Antibody mutations at the surface of a TF-B3 domain-containing protein

How does an antibody cover a surface where oily side chains lie among charged and polar ones? It must displace water from the first kind without stranding the second. That is the problem posed by this site, a patch of strands and loops on a TF-B3 domain-containing protein from Malvoideae. All structures and binding outcomes here are computed predictions, not measurements.

Target sequence: MSMISKQLTKSDIEKSLLMPTDSFGTFPVPFEGDPFFNVTAVDGTGKAWDFPCFVQPSEGIVSVGWLRFLSGKDVRAGDTVFLHRKPMDDGGGDLTASAKLKIEVKRKIRLMGEDIWAVLQ

Starting antibody Fv: VH: QVQLVQSGAEVKKPGASVKVSCKASGYEILLSPIHWVRQAPGQGLEWVGWIPFIKDETFYAQKFRGRVTMTRDTSISTAYMELSRLRSDDTAVYYCARGYTRRIGPPPGDYPWGRGTLVTVSS VL: QAVLTQPPSVSGAPGQRVTISCTGSSSNIGAGLYVHWYQQLPGTAPKLLIYENNKRPSGVPDRFSGSKSGTSASLAITGLQAEDEADYYCQSYESNGYDVVFGGGTQLTVL

Predicted complex (target, then binder):
């Protein structure tokens, strides 16, 4: 089970989320032919979201269009996105084969002397 | 049904500007890039530029840089192309098109073009 | 000029096979970027005919096929019919900056 986390910049929340190209596993078709692809990820409530993505292969970066996901969640710079990919026994390495990407944004809050992760929903 | 509906024909004088609209229905406009392509009378297709999915990330053909601006208003599912300092050789039909985007999932749906907007620049 | 080179015209008799070439370079087709094909019937907007080099959208007959090799692509039309008379455009991307590139177009005449 693999997980990637990123502390969000102002640009990530105002424009697009910048992630390493391997954040979504192997993408041989989208990266080999077109700069654009869509990814589905499920949030902590079980809701599925489609994210348009733009590949910058020379930079090793994927730009993720996620402003619809952020709407209403009060996400700020310094909050952390968690992206969780669970390996699937689909044999193809194709993310279309029921791959389970989970996405959550969390804020670390100090409460009563303890650090608590609050999920922004 | 995926559709792109463009604004009506325009007649402009040299030196003016034109802003063409492209309203999308049947899909979320942020999930695909919008291309702008023009076709002068009797000529082939010429790519003007595209706006992938965020308003500050645009790619214009070098020929149009400095004269073209592409924007998107997601609240009304509409993309725009504005071309300034028009000259007679800008006379063309201007198309918007839903850019092909591979989906991680089932095969892609419809990727239509608008019907086109004739822009005539005459002195 | 068009970045991708197509013959200006091709012709064929009904029932015959024609091919339309699309020649690019190492910075586009040769870098592994996909080729898409569009059909433009007279007086209409273009429509997607072939995507991802060789795949057909729903509703496109299997007598249309595409291929890609090296820096070039090809559209083949078999069993040529009168309604195939149209302009055909190939399209790909530049690997740097992801500019979109089109071929100059090919006018197909059915004799």
């Amino acid at each position: 089970m693999s997980m990637i986390s990123k502390q969000l910049t102002k640009s990530d929340i105002e424009k697009s989320l910048l992630m390493p190209t391997d954040s979504f596993g192997t993408f041989p078709v989208p990266f080999e032919g077109d700069p654009f692809f869509n990814v589905t990820a499920v949030d902590g409530t079980g809701k599925a979201w489609d994210f348009p993505c733009f590949v910058q292969p020379s930079e090793g970066i994927v730009s993720v269009g996620w402003l619809r996901f952020l709407s209403g969640k009060d996400v700020r710079a310094g909050d952390t996105v968690f992206l969780h990919r669970k390996p699937m026994d689909d044999g193809g390495g194709d993310l279309t084969a029921s791959a389970k990407l989970k996405i959550e944004v969390k804020r670390k809050i100090r409460l009563m002397g303890e650090d608590i992760w609050a999920v922004l929903q | 049904q995926v559709q792109l509906v463009q604004s009506g024909a325009e007649v402009k004088k040299p030196g003016a500007s034109v802003k063409v609209s492209c309203k999308a229905s049947g899909y979320e406009i942020l999930l695909s890039p919008i291309h702008w392509v023009r076709q002068a009378p009797g000529q082939g297709l010429e790519w003007v530029g595209w706006i992938p999915f965020i308003k500050d990330e645009t790619f214009y053909a070098q020929k149009f840089r400095g004269r073209v601006t592409m924007t998107r208003d997601t609240s009304i599912s509409t993309a725009y192309m504005e071309l300034s300092r028009l000259r007679s050789d800008d006379t063309a039909v201007y198309y918007c098109a839903r850019g092909y985007t591979r989906r991680i999932g089932p095969p892609p749906g419809d990727y239509p073009w608008g019907r086109g907007t004739l822009v005539t620049v005459s002195s | 000029q068009a970045v991708l080179t197509q013959p200006p015209s091709v012709s064929g008799a009904p029932g015959q096979r024609v091919t339309i070439s699309c020649t690019g370079s190492s910075s586009n087709i040769g870098a592994g970027l996909y080729v898409h094909w569009y059909q433009q019937l007279p007086g209409t907007a273009p429509k997607l005919l072939i995507y991802e080099n060789n795949k057909r959208p729903s509703g496109v007959p299997d007598r249309f096929s595409g291929s890609k090799s090296g820096t070039s692509a090809s559209l083949a039309i078999t069993g040529l019919q009168a309604e195939d008379e149209a302009d055909y455009y190939c399209q790909s991307y530049e690997s740097n900056g992801y500019d979109v590139v089109f071929g100059g177009g090919t006018q197909l005449t059915v004799l």

The prefixes H: and L: mark the antibody's heavy and light chains, and unprefixed residues belong to the target. Numbering is sequential along each chain. Each candidate is built on and compared with the reference, the best design so far.

1. Q: Would the H:Ile54Phe candidate be expected to bind less well than the starting design? A: No, it is predicted to bind far better, and it becomes the reference. With isoleucine at this CDR-H2 position, the antibody cannot be placed reliably on the target. Phenylalanine settles against target Ser16, Phe36, Pro52, Phe54, Ser63, Val64 and Gly65. Its broad ring probably fills this partly aromatic patch in a way that a smaller, branched side chain cannot.

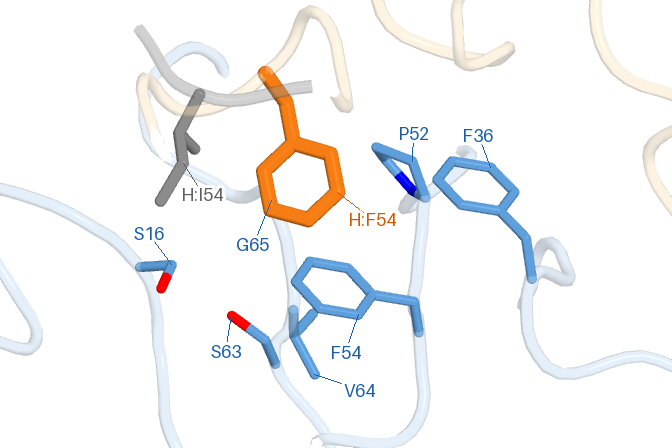
H:Ile54Phe, with the old side chain in gray, the new one in orange, and target residues including Phe36, Pro52 and Phe54 in blue. Dashes in these pictures mark polar contacts in a single prediction; the text goes by what most predictions agree on, which may be fewer bonds.

2. Q: Is L:His36Tyr likely to strengthen binding? A: No, it is predicted to weaken it, so histidine stays. Either residue in CDR-L1 hydrogen-bonds to target Asp34. Elsewhere, H:Lys55 and H:Glu57 lose their hydrogen bonds to target Ser16 and Gln56, and H:Phe59 leaves Pro57. Accommodating the longer tyrosine may tilt the antibody.

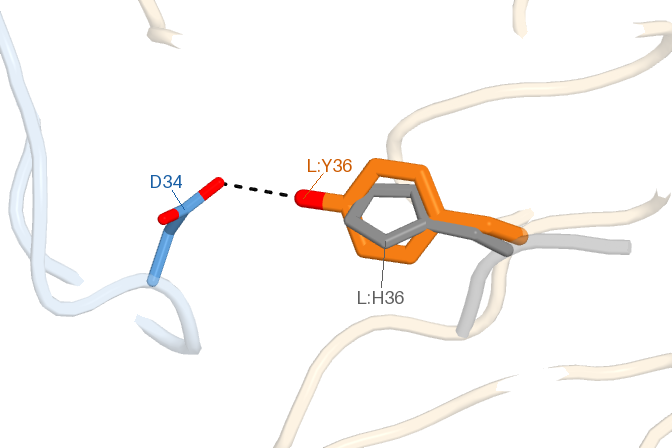
L:His36Tyr beside target Asp34.

3. Q: Is the H:Leu31Tyr/H:Ser32Arg candidate a poorer predicted binder than the reference? A: Yes, far poorer, and it is dropped. In the reference's CDR-H1, H:Leu31 rests on target Asn38, Asp50 and Pro52, while H:Ser32 grazes Phe36. After the mutations, no dependable binding arrangement emerges. The larger side chains may crowd the target's strands, although neither can be blamed individually.

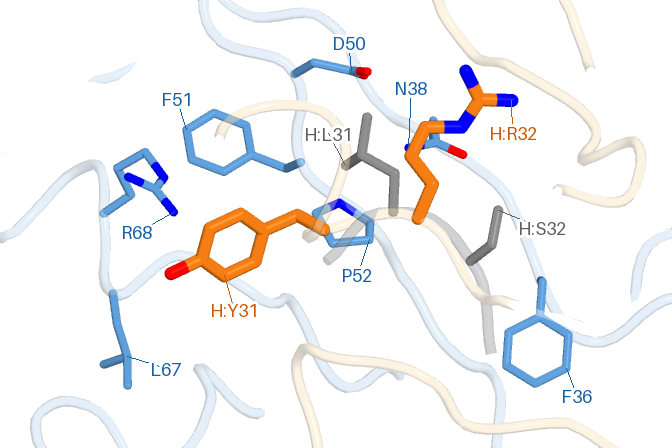
H:Leu31Tyr/H:Ser32Arg with target residues including Phe36, Asn38, Asp50 and Pro52.

4. Q: Would the H:Pro52Leu candidate be expected to bind less well than the reference? A: No, it is predicted to bind better, and it takes over as the reference. Proline in CDR-H2 contacts only target Phe54, whereas leucine also reaches Phe36, and covering both rings plausibly explains the gain. The antibody shifts too, bringing H:Phe54 against target Cys53, H:Glu57 against Phe54 and H:Arg103 against Asn38. In exchange, H:Trp50 leaves Pro35, and the hydrogen bonds to Ser16 and Gln56 disappear, so those bonds seem dispensable.

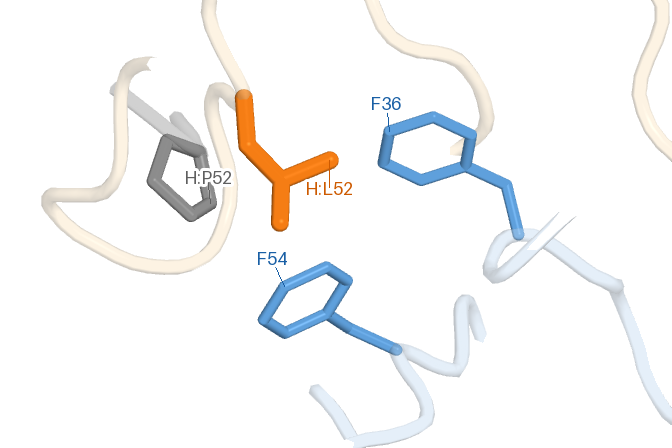
H:Pro52Leu with target Phe36 and Phe54.

5. Q: Is H:Leu30Ile/H:Pro106Gly likely to strengthen binding? A: Yes, predicted binding improves, and both mutations join the reference. Before and after, H:30 in CDR-H1 lies against target Arg68 and H:106 in CDR-H3 only brushes Thr40, so local contacts do not explain the gain. Farther away, L:Tyr34 gains packing against Gly33 and Asp34, and L:His36 recovers a hydrogen bond to Asp34. Contacts from L:Leu33 and L:Tyr34 to Glu32 are lost, as is that of H:Arg103 to Asn38. Glycine's flexibility might permit this resettling, but neither mutation is tested alone.

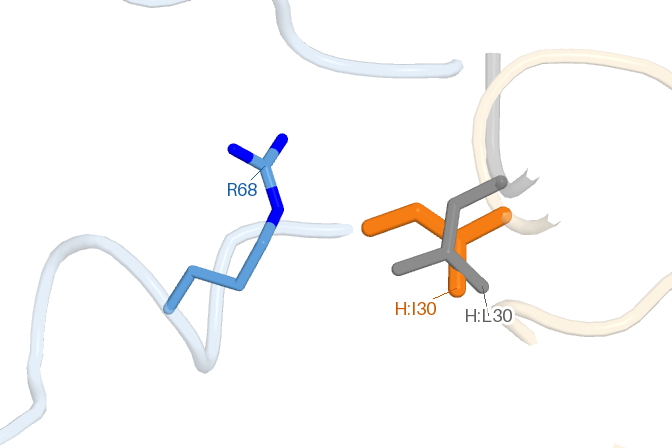
H:Leu30Ile next to target Arg68.

6. Q: Is the L:Tyr98Asn candidate a poorer predicted binder than the reference? A: No, it is about equivalent, and the reference stands. Tyrosine in CDR-L3 leans on target Phe54 and hydrogen-bonds to Gln56. Asparagine loses that bond and scarcely reaches Phe54, while H:Trp50 regains contact with Pro35. The tyrosine's interactions appear either modest or easily offset.

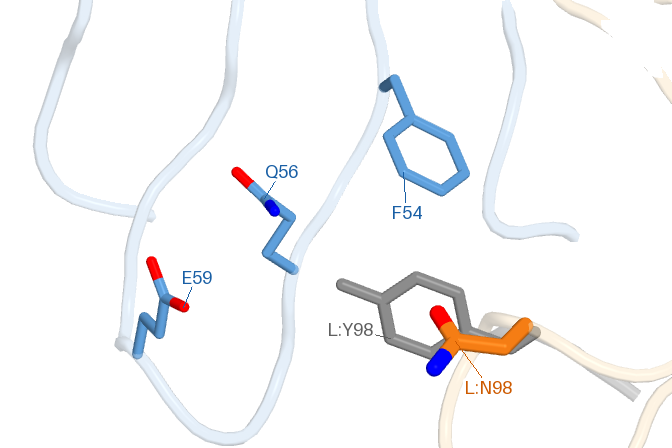
L:Tyr98Asn with target Phe54, Gln56 and Glu59.

7. Q: Would the H:Glu57Asn candidate be expected to bind less well than the reference? A: No, about as well, and glutamate is kept. Both side chains make only glancing contact with target Phe54, suggesting that negative charge matters little at this CDR-H2 position.

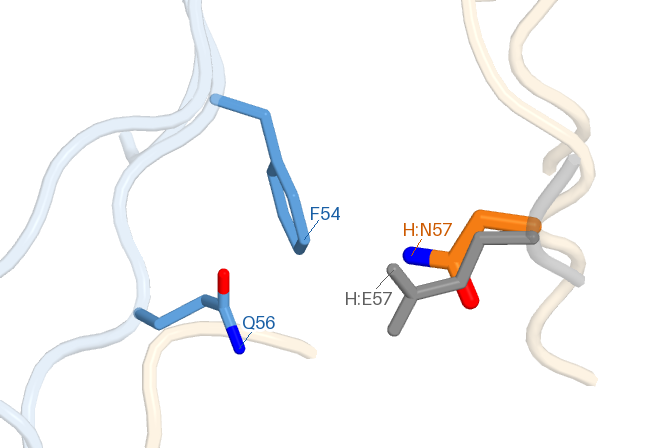
H:Glu57Asn near target Phe54 and Gln56.

8. Q: Is L:Tyr98Leu likely to strengthen binding? A: No, it is predicted to be neutral and is not adopted. Leucine preserves the packing against target Phe54 but cannot hydrogen-bond to Gln56, and H:Ile104 picks up a contact with Pro28. As with asparagine here, giving up the Gln56 bond carries no evident cost.

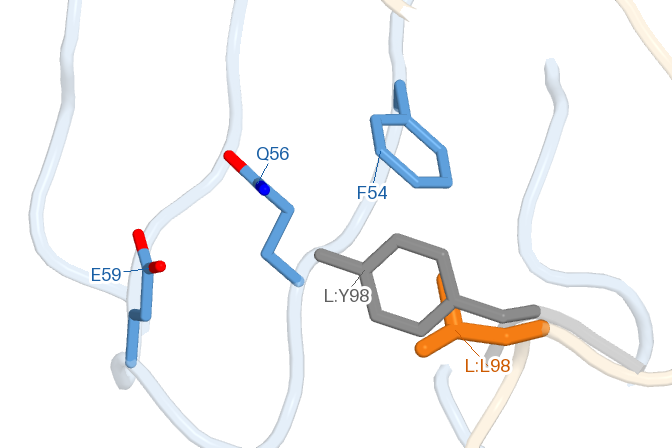
L:Tyr98Leu with target Phe54, Gln56 and Glu59.

9. Q: Is the L:Leu33Ala/L:His36Asn candidate a poorer predicted binder than the reference? A: No, it is comparable, and the reference is unchanged. In CDR-L1, L:33 trades faint contacts with target Gly33 and Asp34 for one with Glu32, and L:36 loses its hydrogen bond to Asp34. L:Tyr93 replaces L:Tyr34 in packing against Gly33 and leaves Pro35. Set beside L:His36Tyr, this suggests that extra bulk at L:36 costs more than a missing hydrogen bond, though the paired mutation could compensate.

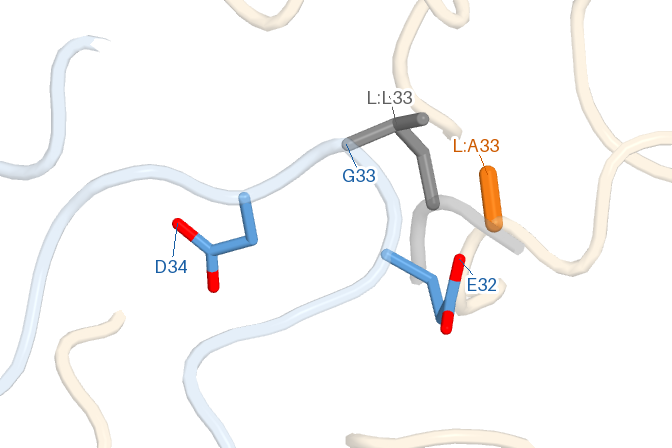
L:Leu33Ala alongside target Glu32, Gly33 and Asp34.

10. Q: Would the H:Ile104Leu candidate be expected to bind less well than the reference? A: No, about as well, so isoleucine remains. Both isomers in CDR-H3 sit against target Phe37 and Val39 and form backbone-to-backbone hydrogen bonds with Asn38 and Thr40, although leucine lacks a further bond to Thr40. Such main-chain pairing probably tolerates a change in side-chain branching.

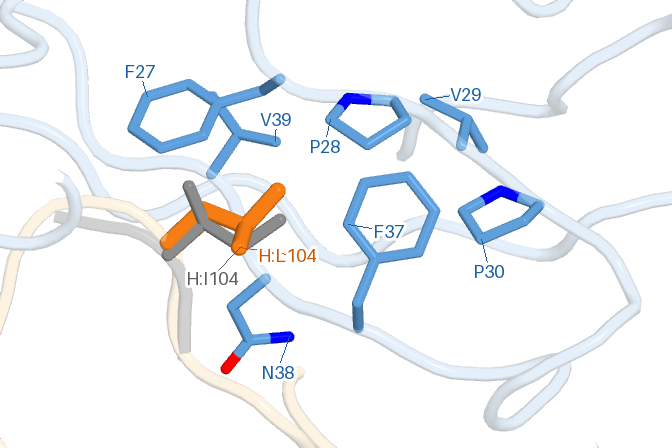
H:Ile104Leu with target residues including Pro28, Phe37, Asn38 and Val39.

11. Q: Is H:Tyr100Ile/L:Tyr93His likely to strengthen binding? A: No, the prediction is neutral, and neither mutation is kept. H:100 in CDR-H3 stays peripheral, skimming target Asp34 and now Phe36 too. Histidine at L:93 in CDR-L3 covers Asp34, Pro35 and Phe36 as tyrosine does, so a smaller ring may suffice. Elsewhere, H:Glu28 loses its packing against Arg68.

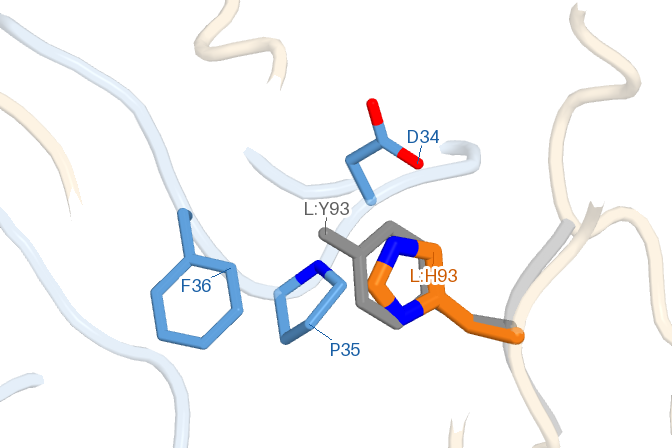
L:Tyr93His with target Asp34, Pro35 and Phe36.

12. Q: Is the H:Thr101Tyr candidate a poorer predicted binder than the reference? A: Yes, poorer, and it is set aside. Threonine in CDR-H3 contacts target Phe36 and Phe37. Tyrosine adds Asn38, and H:Arg102 gains a backbone hydrogen bond with Phe36. However, CDR-L1 gives up contacts with Gly33 and Asp34 in favor of Glu32. The large ring may disturb the light chain's seating, outweighing the local gains.

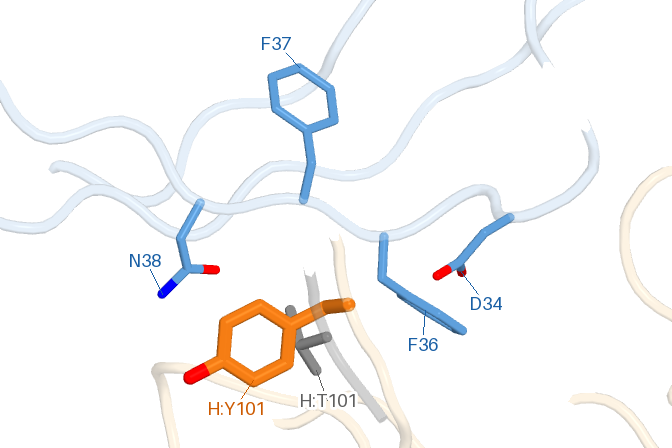
H:Thr101Tyr among target Asp34, Phe36, Phe37 and Asn38.

13. Q: Would the H:Thr101Val candidate be expected to bind less well than the reference? A: No, about as well, and threonine stays. Valine keeps target Phe36 and Phe37 and also reaches Asn38, without rearranging the light chain's contacts. It has threonine's shape but no hydroxyl, so size probably matters more than polarity here.

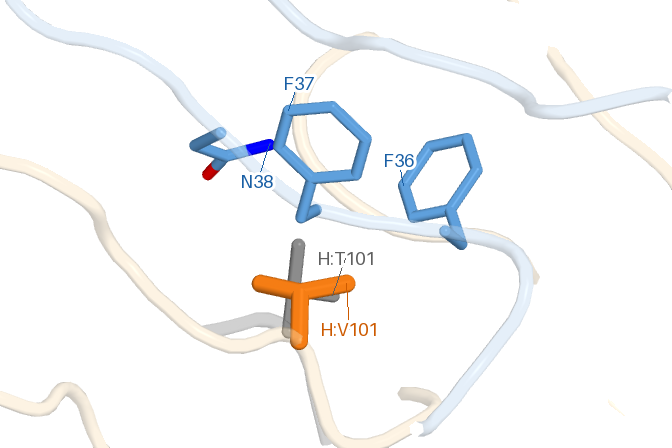
H:Thr101Val with target Phe36, Phe37 and Asn38.

14. Q: Is H:Glu28Asp likely to strengthen binding? A: No, predicted binding is about the same, and glutamate is retained. The shorter acid in CDR-H1 loses packing against target Arg68 but keeps the salt bridge, while H:Ile30 gains contact with Pro52. Either acid appears to suit the arginine.

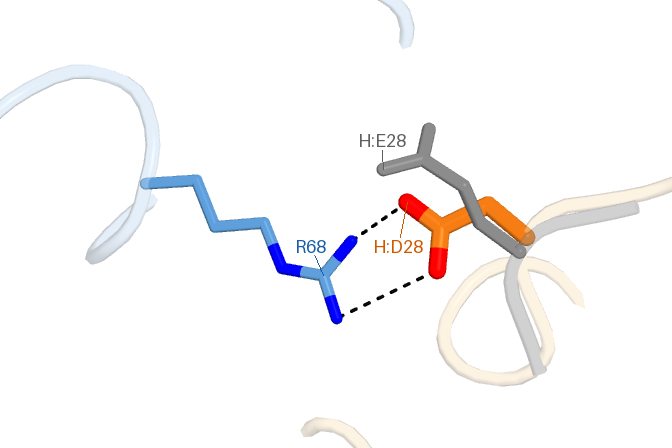
H:Glu28Asp beside target Arg68.

The best design overall is candidate 5, which carries H:Leu30Ile/H:Pro52Leu/H:Ile54Phe/H:Pro106Gly. Its interface is modelled with confidence, and it is predicted to bind far better than the start.

Final sequence: VH: QVQLVQSGAEVKKPGASVKVSCKASGYEIILSPIHWVRQAPGQGLEWVGWILFFKDETFYAQKFRGRVTMTRDTSISTAYMELSRLRSDDTAVYYCARGYTRRIGGPPGDYPWGRGTLVTVSS VL: QAVLTQPPSVSGAPGQRVTISCTGSSSNIGAGLYVHWYQQLPGTAPKLLIYENNKRPSGVPDRFSGSKSGTSASLAITGLQAEDEADYYCQSYESNGYDVVFGGGTQLTVL

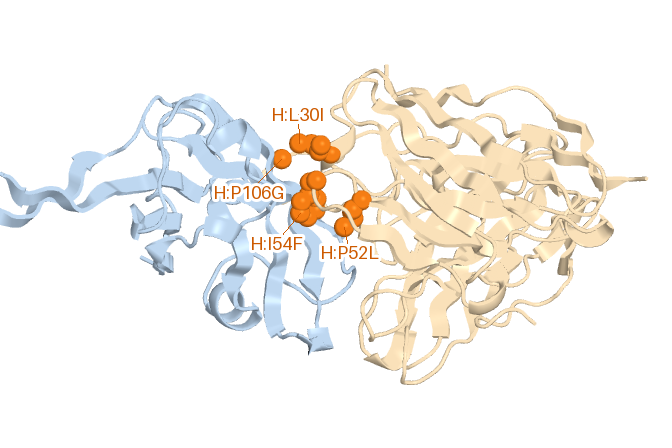
The final complex, with the target in pale blue, the antibody in pale orange, and side chains that differ from the start as orange spheres.

What does this target want from a binder? Above all, the predictions favor hydrophobic cover around target Phe36, Pro52 and Phe54, supplied by phenylalanine at H:54 and leucine at H:52 alongside H:Trp50. They also favor a compact residue at H:101, and isoleucine at H:30 together with glycine at H:106.

In the favored arrangement, CDR-H3 pairs its backbone with target Asn38 and Thr40, with an aliphatic side chain at H:104. An acid at H:28 meets Arg68, H:Arg103 meets Asp50, and a ring at L:93 lies across Asp34 to Phe36, although the need for those charges and that ring is untested. H:57 and L:98 tolerate the replacements tried.

The predictions disfavor added bulk at several other positions: tyrosine at L:36 or H:101, and especially the combination of tyrosine at H:31 and arginine at H:32.